# Nanobody designs against Yersinia enterocolitica GspS

Target, the type II secretion system pilot lipoprotein GspS: MSIKLYLRPCVMGFVCIWLLTACQQRLNYPQPDDGIQMKQLSALVAGSQYLKQDCNRSGIPEDKVLIETALYLAKNRGWSVGNNEYNQLNNKSHERYKALVQAESAHMQKCAQLEKLVSPFLDEAKRNNNKL

Starting nanobody: QVQLQESGGGLVQPGGSLRLSCAASGRTFSLSEMGWFRQAPGKGREFVASILGDAGLTDYTDSVKGRFTISRDNAKNTMYLQMNNLKPEDTATYYCARWPFAGGFLSGDDNDHWGQGTQVTVSS

Modelled complex:
Amino acid sequence: MSIKLYLRPCVMGFVCIWLLTACQQRLNYPQPDDGIQMKQLSALVAGSQYLKQDCNRSGIPEDKVLIETALYLAKNRGWSVGNNEYNQLNNKSHERYKALVQAESAHMQKCAQLEKLVSPFLDEAKRNNNKL
Amino acid sequence: QVQLQESGGGLVQPGGSLRLSCAASGRTFSLSEMGWFRQAPGKGREFVASILGDAGLTDYTDSVKGRFTISRDNAKNTMYLQMNNLKPEDTATYYCARWPFAGGFLSGDDNDHWGQGTQVTVSS
């Protein structure tokens, strides 16, 4: 089809095709591999648990709120892990927390780096905690 | 924008060792997790090991614990997998991957990235 026909009657038609393509692009946007989805979520939860339990950071919500916030955010992104995965995430987060405690990295370095990594997630988790 | 290139695969006898390398290009290293996955012929891709940032947060699948060690050299932007006491069941194509720690929730635009794979064959 010629560009002239496409442009003249259909600034709306070009927009419609672009919008359909954009919608398909969003629907076709690669989701992380299922194994990576769980790694990302469990890293957020375990890092937050380490800050709470081992770095004495105040104001960090309880584990239930951390897990529910992680799954809520994943669900809003259309991730498959966001559905009915509470127990799996809880278990994986415990495993990763134990690995954090056992890691030979300097304790103060762990606290500083994890605070940077999880701070935006914690802001969201604190908002959810205030609703409870 | 992020490109990953594996190296160090090869043929080795049972009980042998290999060291895989994953060189990353691009600027976003400090806020990402990297790891190794493997795929044997006719099987799904499975997780092997991961490491998160400078915190040293590592994870391993059970079948490789005590035999494999993941590490990273931030100055070289390179991740390593030291594989010791290799077994025939470790035969697979090994892929490195990098994913944003907070990407999908908080910055929103960066998904996982995968290398091309490197073959590891442990002949019995």

The site was mostly helical. Binder CDR3 set Phe101 and Phe105 against largely hydrophobic surfaces, while binder Glu33 and Asp59 formed salt bridges with target Arg96 and Lys39, respectively. Numbering is sequential along each chain and follows no antibody scheme.

All structures and outcomes were computed rather than measured, with effects judged by comparing predicted interfaces. Each design changed the baseline, meaning the best nanobody so far.

## CDR2 position 52 and the CDR1 and CDR3 contacts

Design 1. Given L52I in CDR2 and P100I in CDR3, binding was expected to be about the same. Binder Leu52 had only grazed target Leu117, and isoleucine stayed similarly loose near target Ala43, Arg96 and Leu117. Binder position 100 lost its backbone hydrogen bond to target Gln40, but binder Gly103 gained one, perhaps compensating. Neither change was kept.

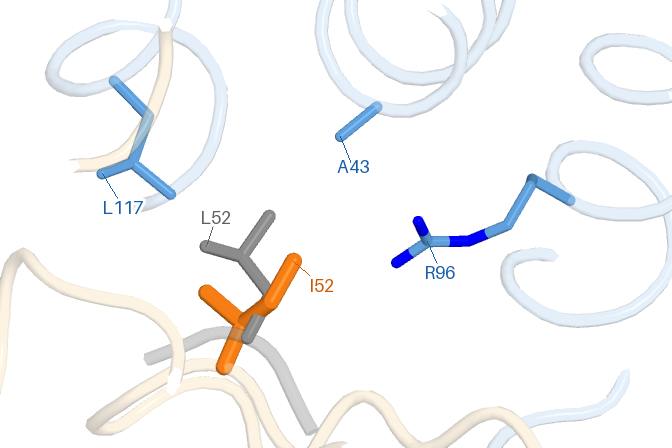
L52I beside target Ala43, Arg96 and Leu117, with the old side chain gray, the new one orange and target residues blue. These views use one predicted model apiece and draw its polar contacts as dashes; only those that persist from model to model count as bonds in the text.

Design 2. E33D in CDR1 and W99N in CDR3 were considered together, and predicted affinity was lowered relative to the baseline. Binder Glu33 had paired with target Arg96, and binder Trp99 had rested against target Ile36, Lys39 and Gln40. Shorter side chains may have cost both reach and packing, but the complex could not be modelled reliably. The baseline stood.

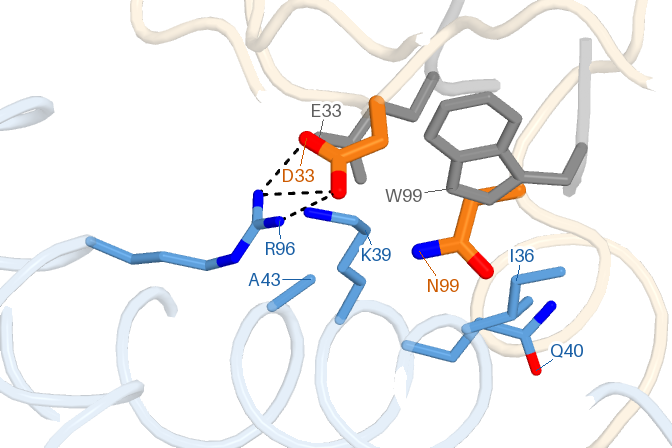
W99N and E33D with target Ile36, Lys39, Gln40, Ala43 and Arg96.

Design 3. After L52R, predicted affinity was lower, and leucine stayed. No dependable placement emerged to show what replaced the light contact with target Leu117. A positive charge plausibly suited neither the nearby target leucines nor target Arg96.

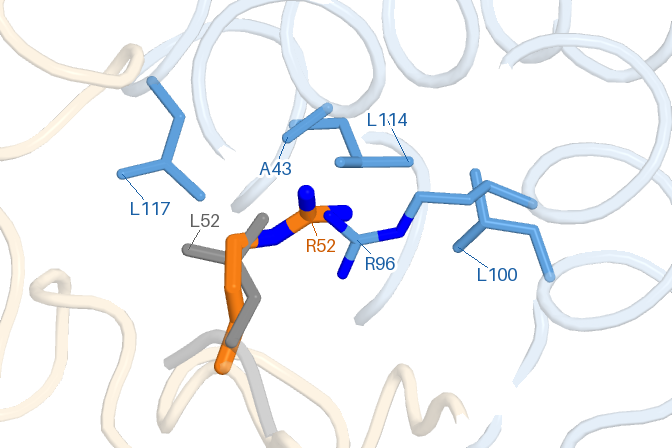
L52R laid onto the earlier pose, near target Arg96, Leu100, Leu114 and Leu117.

Design 4. Introducing L52F gave an improvement in predicted binding. Where leucine had hardly reached the target, phenylalanine packed against target Ala99 and Leu100, suggesting that a larger nonpolar group filled unused space. Elsewhere, binder Ser30 gained a hydrogen bond to target Gln113, binder Arg45 paired with target Asp33, and binder Phe101 reached target Leu114. This became the baseline.

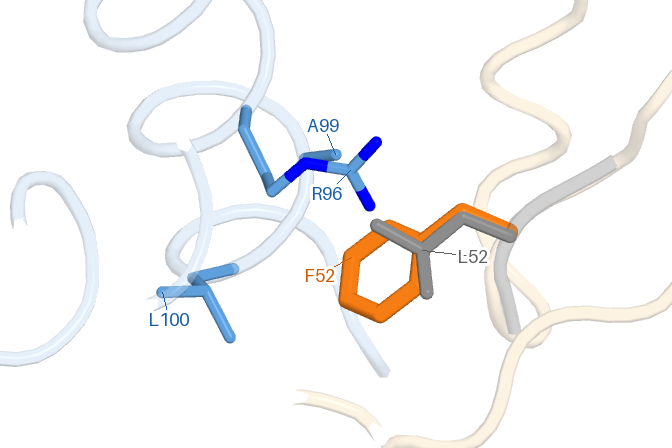
L52F with target Arg96, Ala99 and Leu100, the old binder laid onto the new pose.

Design 5. The changes evaluated were S30V in CDR1 and G104L in CDR3, and the result was a tighter predicted binder. Binder Ser30 had hydrogen-bonded to target Gln113. Valine bonded through its backbone to target Ser105 and Gln113 and packed against target Ser105 and Gln109. Binder position 104 remained marginal, moving from target Arg77 and Trp79 toward target Gln40.

The pose shifted, bringing binder Leu31 onto target Leu100 and Lys110 while some contacts, including the salt bridge to target Asp33, disappeared. Closer CDR1 packing may explain the gain, though neither change was tested alone. Both were carried forward.

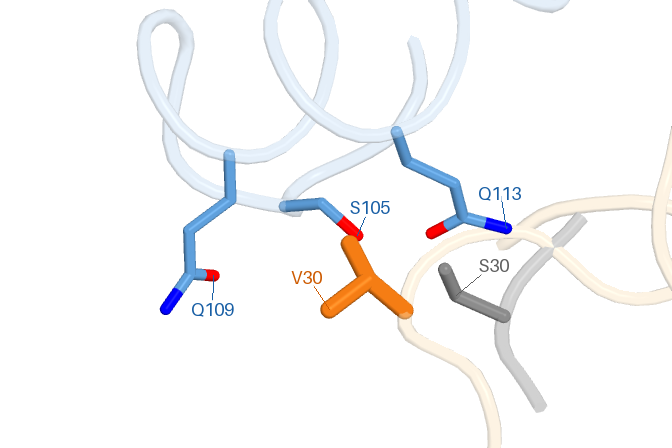
S30V with target Ser105, Gln109 and Gln113.

## CDR2 and CDR3 around target Lys39 and Leu117

Design 6. The prediction for L57K and D59Q, both in CDR2, was greatly impaired binding. Binder Leu57 had lain against target Glu95, Arg96 and Ala99, whereas lysine only brushed target Gln102 in a shifted pose. Binder Gln59 reduced the salt bridge with target Lys39 to a hydrogen bond. Making the loop more positive probably suited this partly basic surface poorly. Both were dropped.

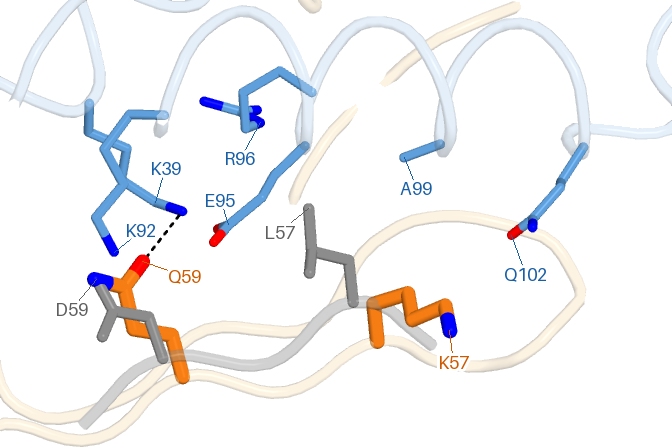
L57K and D59Q with target Lys39, Glu95, Arg96, Ala99 and Gln102.

Design 7. Given S50Y in CDR2 and F101R in CDR3, expected binding was greatly diminished. Binder Ser50 had hydrogen-bonded to target Lys39, and binder Phe101 had sat among target Ala43, Arg96, Leu100 and Leu114. Tyrosine may have crowded its site, and arginine may have put charge into a mostly nonpolar pocket, but the new geometry was too uncertain to tell. The baseline stood.

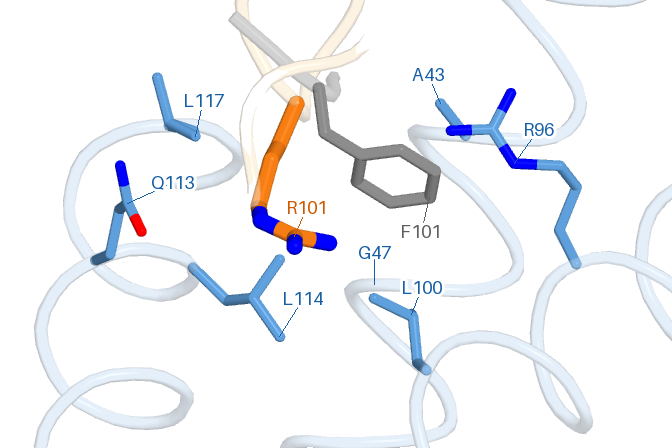
F101R with target Ala43, Arg96, Leu100 and Leu114.

Design 8. G53L in CDR2 and L106S in CDR3 were considered next, and predicted affinity was raised. Binder position 53 made no lasting contact before or after, and binder Ser106 only skimmed target Leu117, where leucine had held no steady contact. These contacts did not explain the gain. The loops may have settled differently, since binder Val30 now packed against target Gln113, and binder Asp54 gained a backbone-to-backbone hydrogen bond with target Glu104 and a hydrogen bond to target Ser105. Some earlier hydrogen bonds were lost. Both changes joined the baseline.

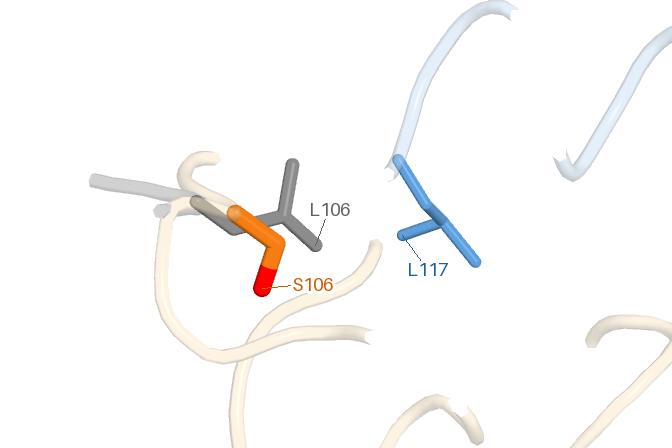
L106S beside target Leu117.

## The CDR3 face and target Ala43 and Leu44

Design 9. After F101V and L104M, predicted affinity was lower. In this baseline binder Leu104 lay against target Leu44, Arg77 and Trp79, and methionine kept those partners. Binder Phe101 had packed against target Ala43, Arg96 and Leu100, but valine made only glancing contacts. The missing ring seemed the likelier cause, although it was not isolated. Neither change was kept.

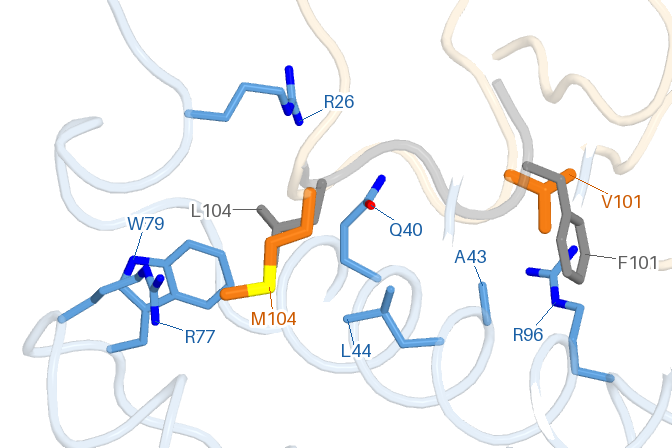
L104M and F101V with target Ala43, Leu44, Arg77, Trp79 and Arg96.

Design 10. Introducing L57H and F101W brought a decline in predicted binding. Binder His57 kept target Ala99 but lost target Glu95. Binder Trp101 retained the phenylalanine's partners and added target Leu114. The pose shifted, breaking the salt bridge from binder Asp110 to target Lys116 and forming one from binder Arg72 to target Glu104. The bulkier ring may have displaced the binder, or histidine may have packed less well. The baseline stood.

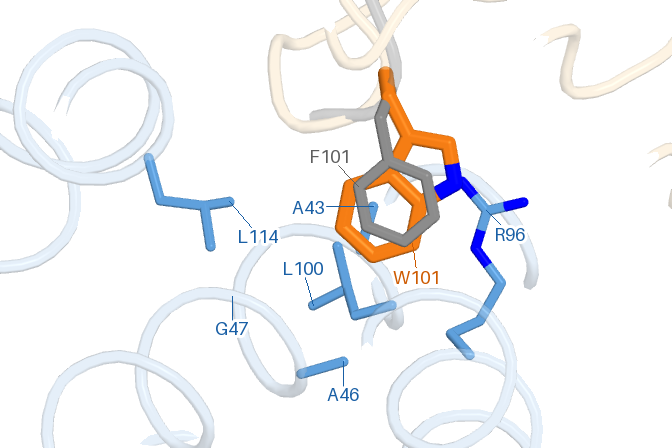
F101W with target Ala43, Arg96, Leu100 and Leu114.

Design 11. L57I and F105Y were evaluated, and the result was predicted to bind about as tightly as the baseline. Binder Tyr105 occupied the same patch as phenylalanine, formed by target Leu44, Leu73, Pro120 and Phe121, so the hydroxyl appeared tolerated. Binder Ile57 kept target Ala99 and lost target Glu95, suggesting that the latter contact was dispensable. Neither was adopted.

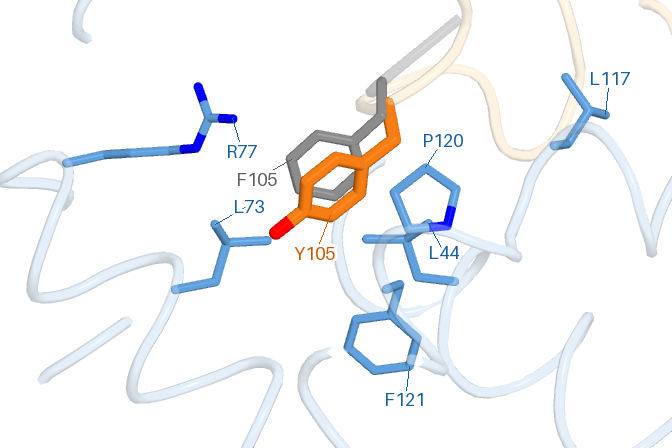
F105Y with target Leu44, Leu73, Pro120 and Phe121.

Design 12. The computed result for F101L and A102G was impaired binding. Binder Leu101 still met target Ala43 and Arg96 but missed target Leu100. Binder Ala102 had fitted against target Ala43 and Leu44, while glycine made only faint contacts. The binder moved, and its Leu104 left target Leu44. Trimming both side chains probably left this surface underfilled, and both changes were discarded.

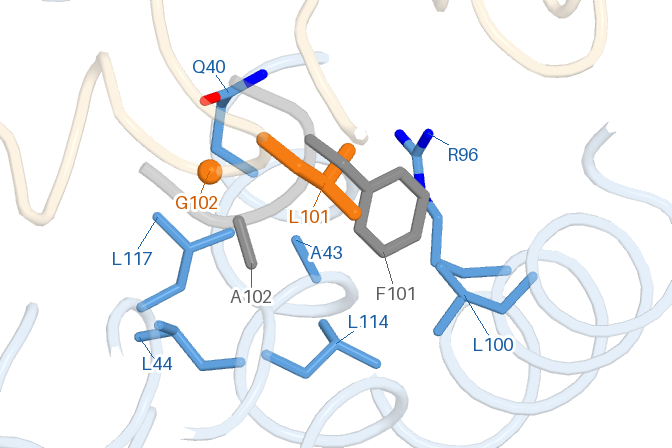
F101L and A102G with target Gln40, Ala43, Leu44, Arg96 and Leu100.

## Loop contacts along the target's C-terminal helices

Design 13. Given L31Q in CDR1 and F105Q in CDR3, expected binding was sharply diminished. Binder Leu31 had nestled among target Leu100, Lys110, Gln113 and Leu114, but glutamine found no stable partner. Binder Gln105 gave up the ring's hydrophobic patch and made a backbone hydrogen bond to target Arg77. The nanobody took a different pose, consistent with polar amides failing to replace nonpolar anchors. The baseline stood.

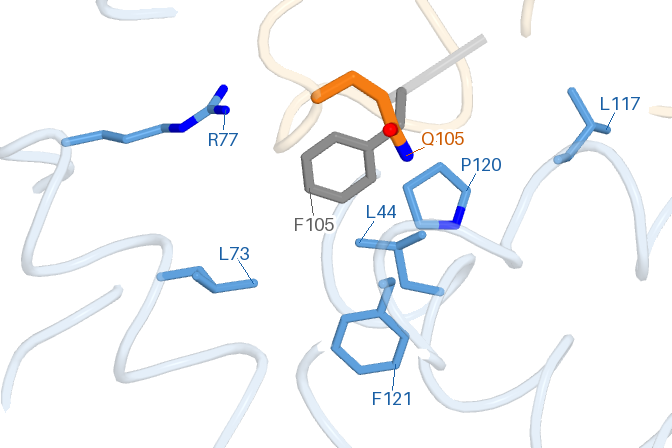
F105Q with target Leu44, Leu73, Arg77, Pro120 and Phe121.

Design 14. With F52E and S106E under consideration, predicted affinity was lowered. Binder Glu52 traded packing against target Ala99, Leu100 and Ala103 for a salt bridge to target Arg96. Binder Glu106 lost serine's light contact with target Leu117. In the shifted pose, binder Leu31 left target Lys110 and Gln113. The new charge pair apparently did not repay the lost packing, and neither change was kept.

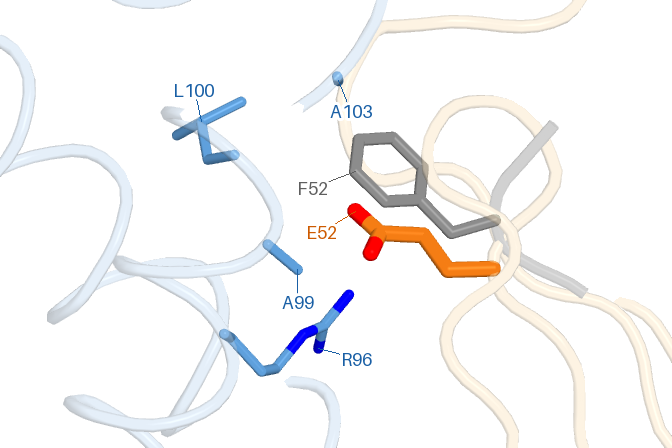
F52E with target Arg96, Ala99, Leu100 and Ala103.

Design 15. After P100S and G103S in CDR3, predicted affinity was lower. Binder Pro100 had rested on target Leu117, which binder Gly103 had grazed. Both serines instead hydrogen-bonded to target Gln40, Ser100 through its backbone, and the backbone of binder Ser103 also bonded to target Arg77. The pose shifted and the salt bridge to target Lys116 was lost. Proline's rigidity and glycine's freedom may have supported a better loop shape. Both changes were dropped.

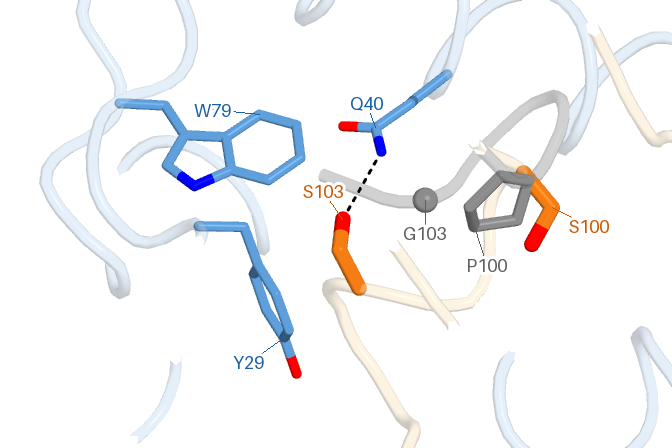
G103S and P100S with target Tyr29, Gln40 and Trp79, the old binder laid onto the new pose.

## The whole interface

Design 8 was the best overall, carrying S30V, L52F, G53L, G104L and L106S. It was predicted to bind far better than the start, and its interface was modelled with confidence.

Final sequence: QVQLQESGGGLVQPGGSLRLSCAASGRTFVLSEMGWFRQAPGKGREFVASIFLDAGLTDYTDSVKGRFTISRDNAKNTMYLQMNNLKPEDTATYYCARWPFAGLFSSGDDNDHWGQGTQVTVSS

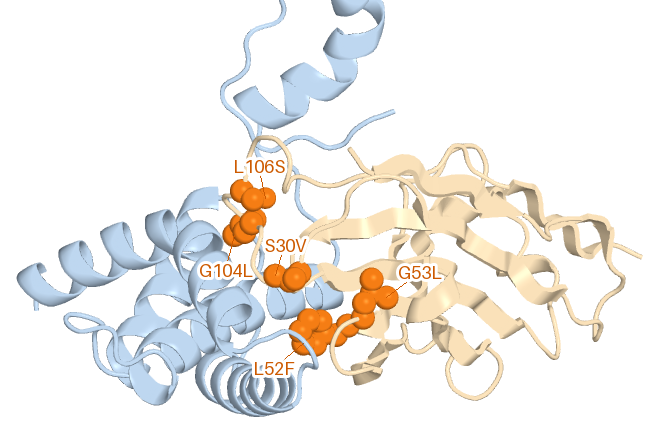
The final complex, with the target pale blue, the binder pale orange and side chains that differ from the start as orange spheres.

The predictions favored nonpolar packing from all three binder loops. The clearest case was binder Phe52 against target Ala99 and Leu100, the only gain traced to a single change. Paired changes pointed to Val30 and Leu31 in CDR1, an aliphatic residue at binder position 57, phenylalanine at 101, and phenylalanine or tyrosine at 105. The favored CDR3 also held Pro100, Ala102, Gly103 and Leu104, while binder Leu53 and Ser106 helped as a pair, perhaps indirectly.

Around that packing, the predictions favored acidic binder residues Glu33 and Asp59 facing target Lys39, with Glu33 also reaching target Arg96 and the small binder Ser50 adding a hydrogen bond. They disfavored designs that put charge at binder positions 52, 57 or 101, made 31 and 105 polar, or resized Phe101. New salt bridges and hydrogen bonds generally did not make up for lost hydrophobic contact.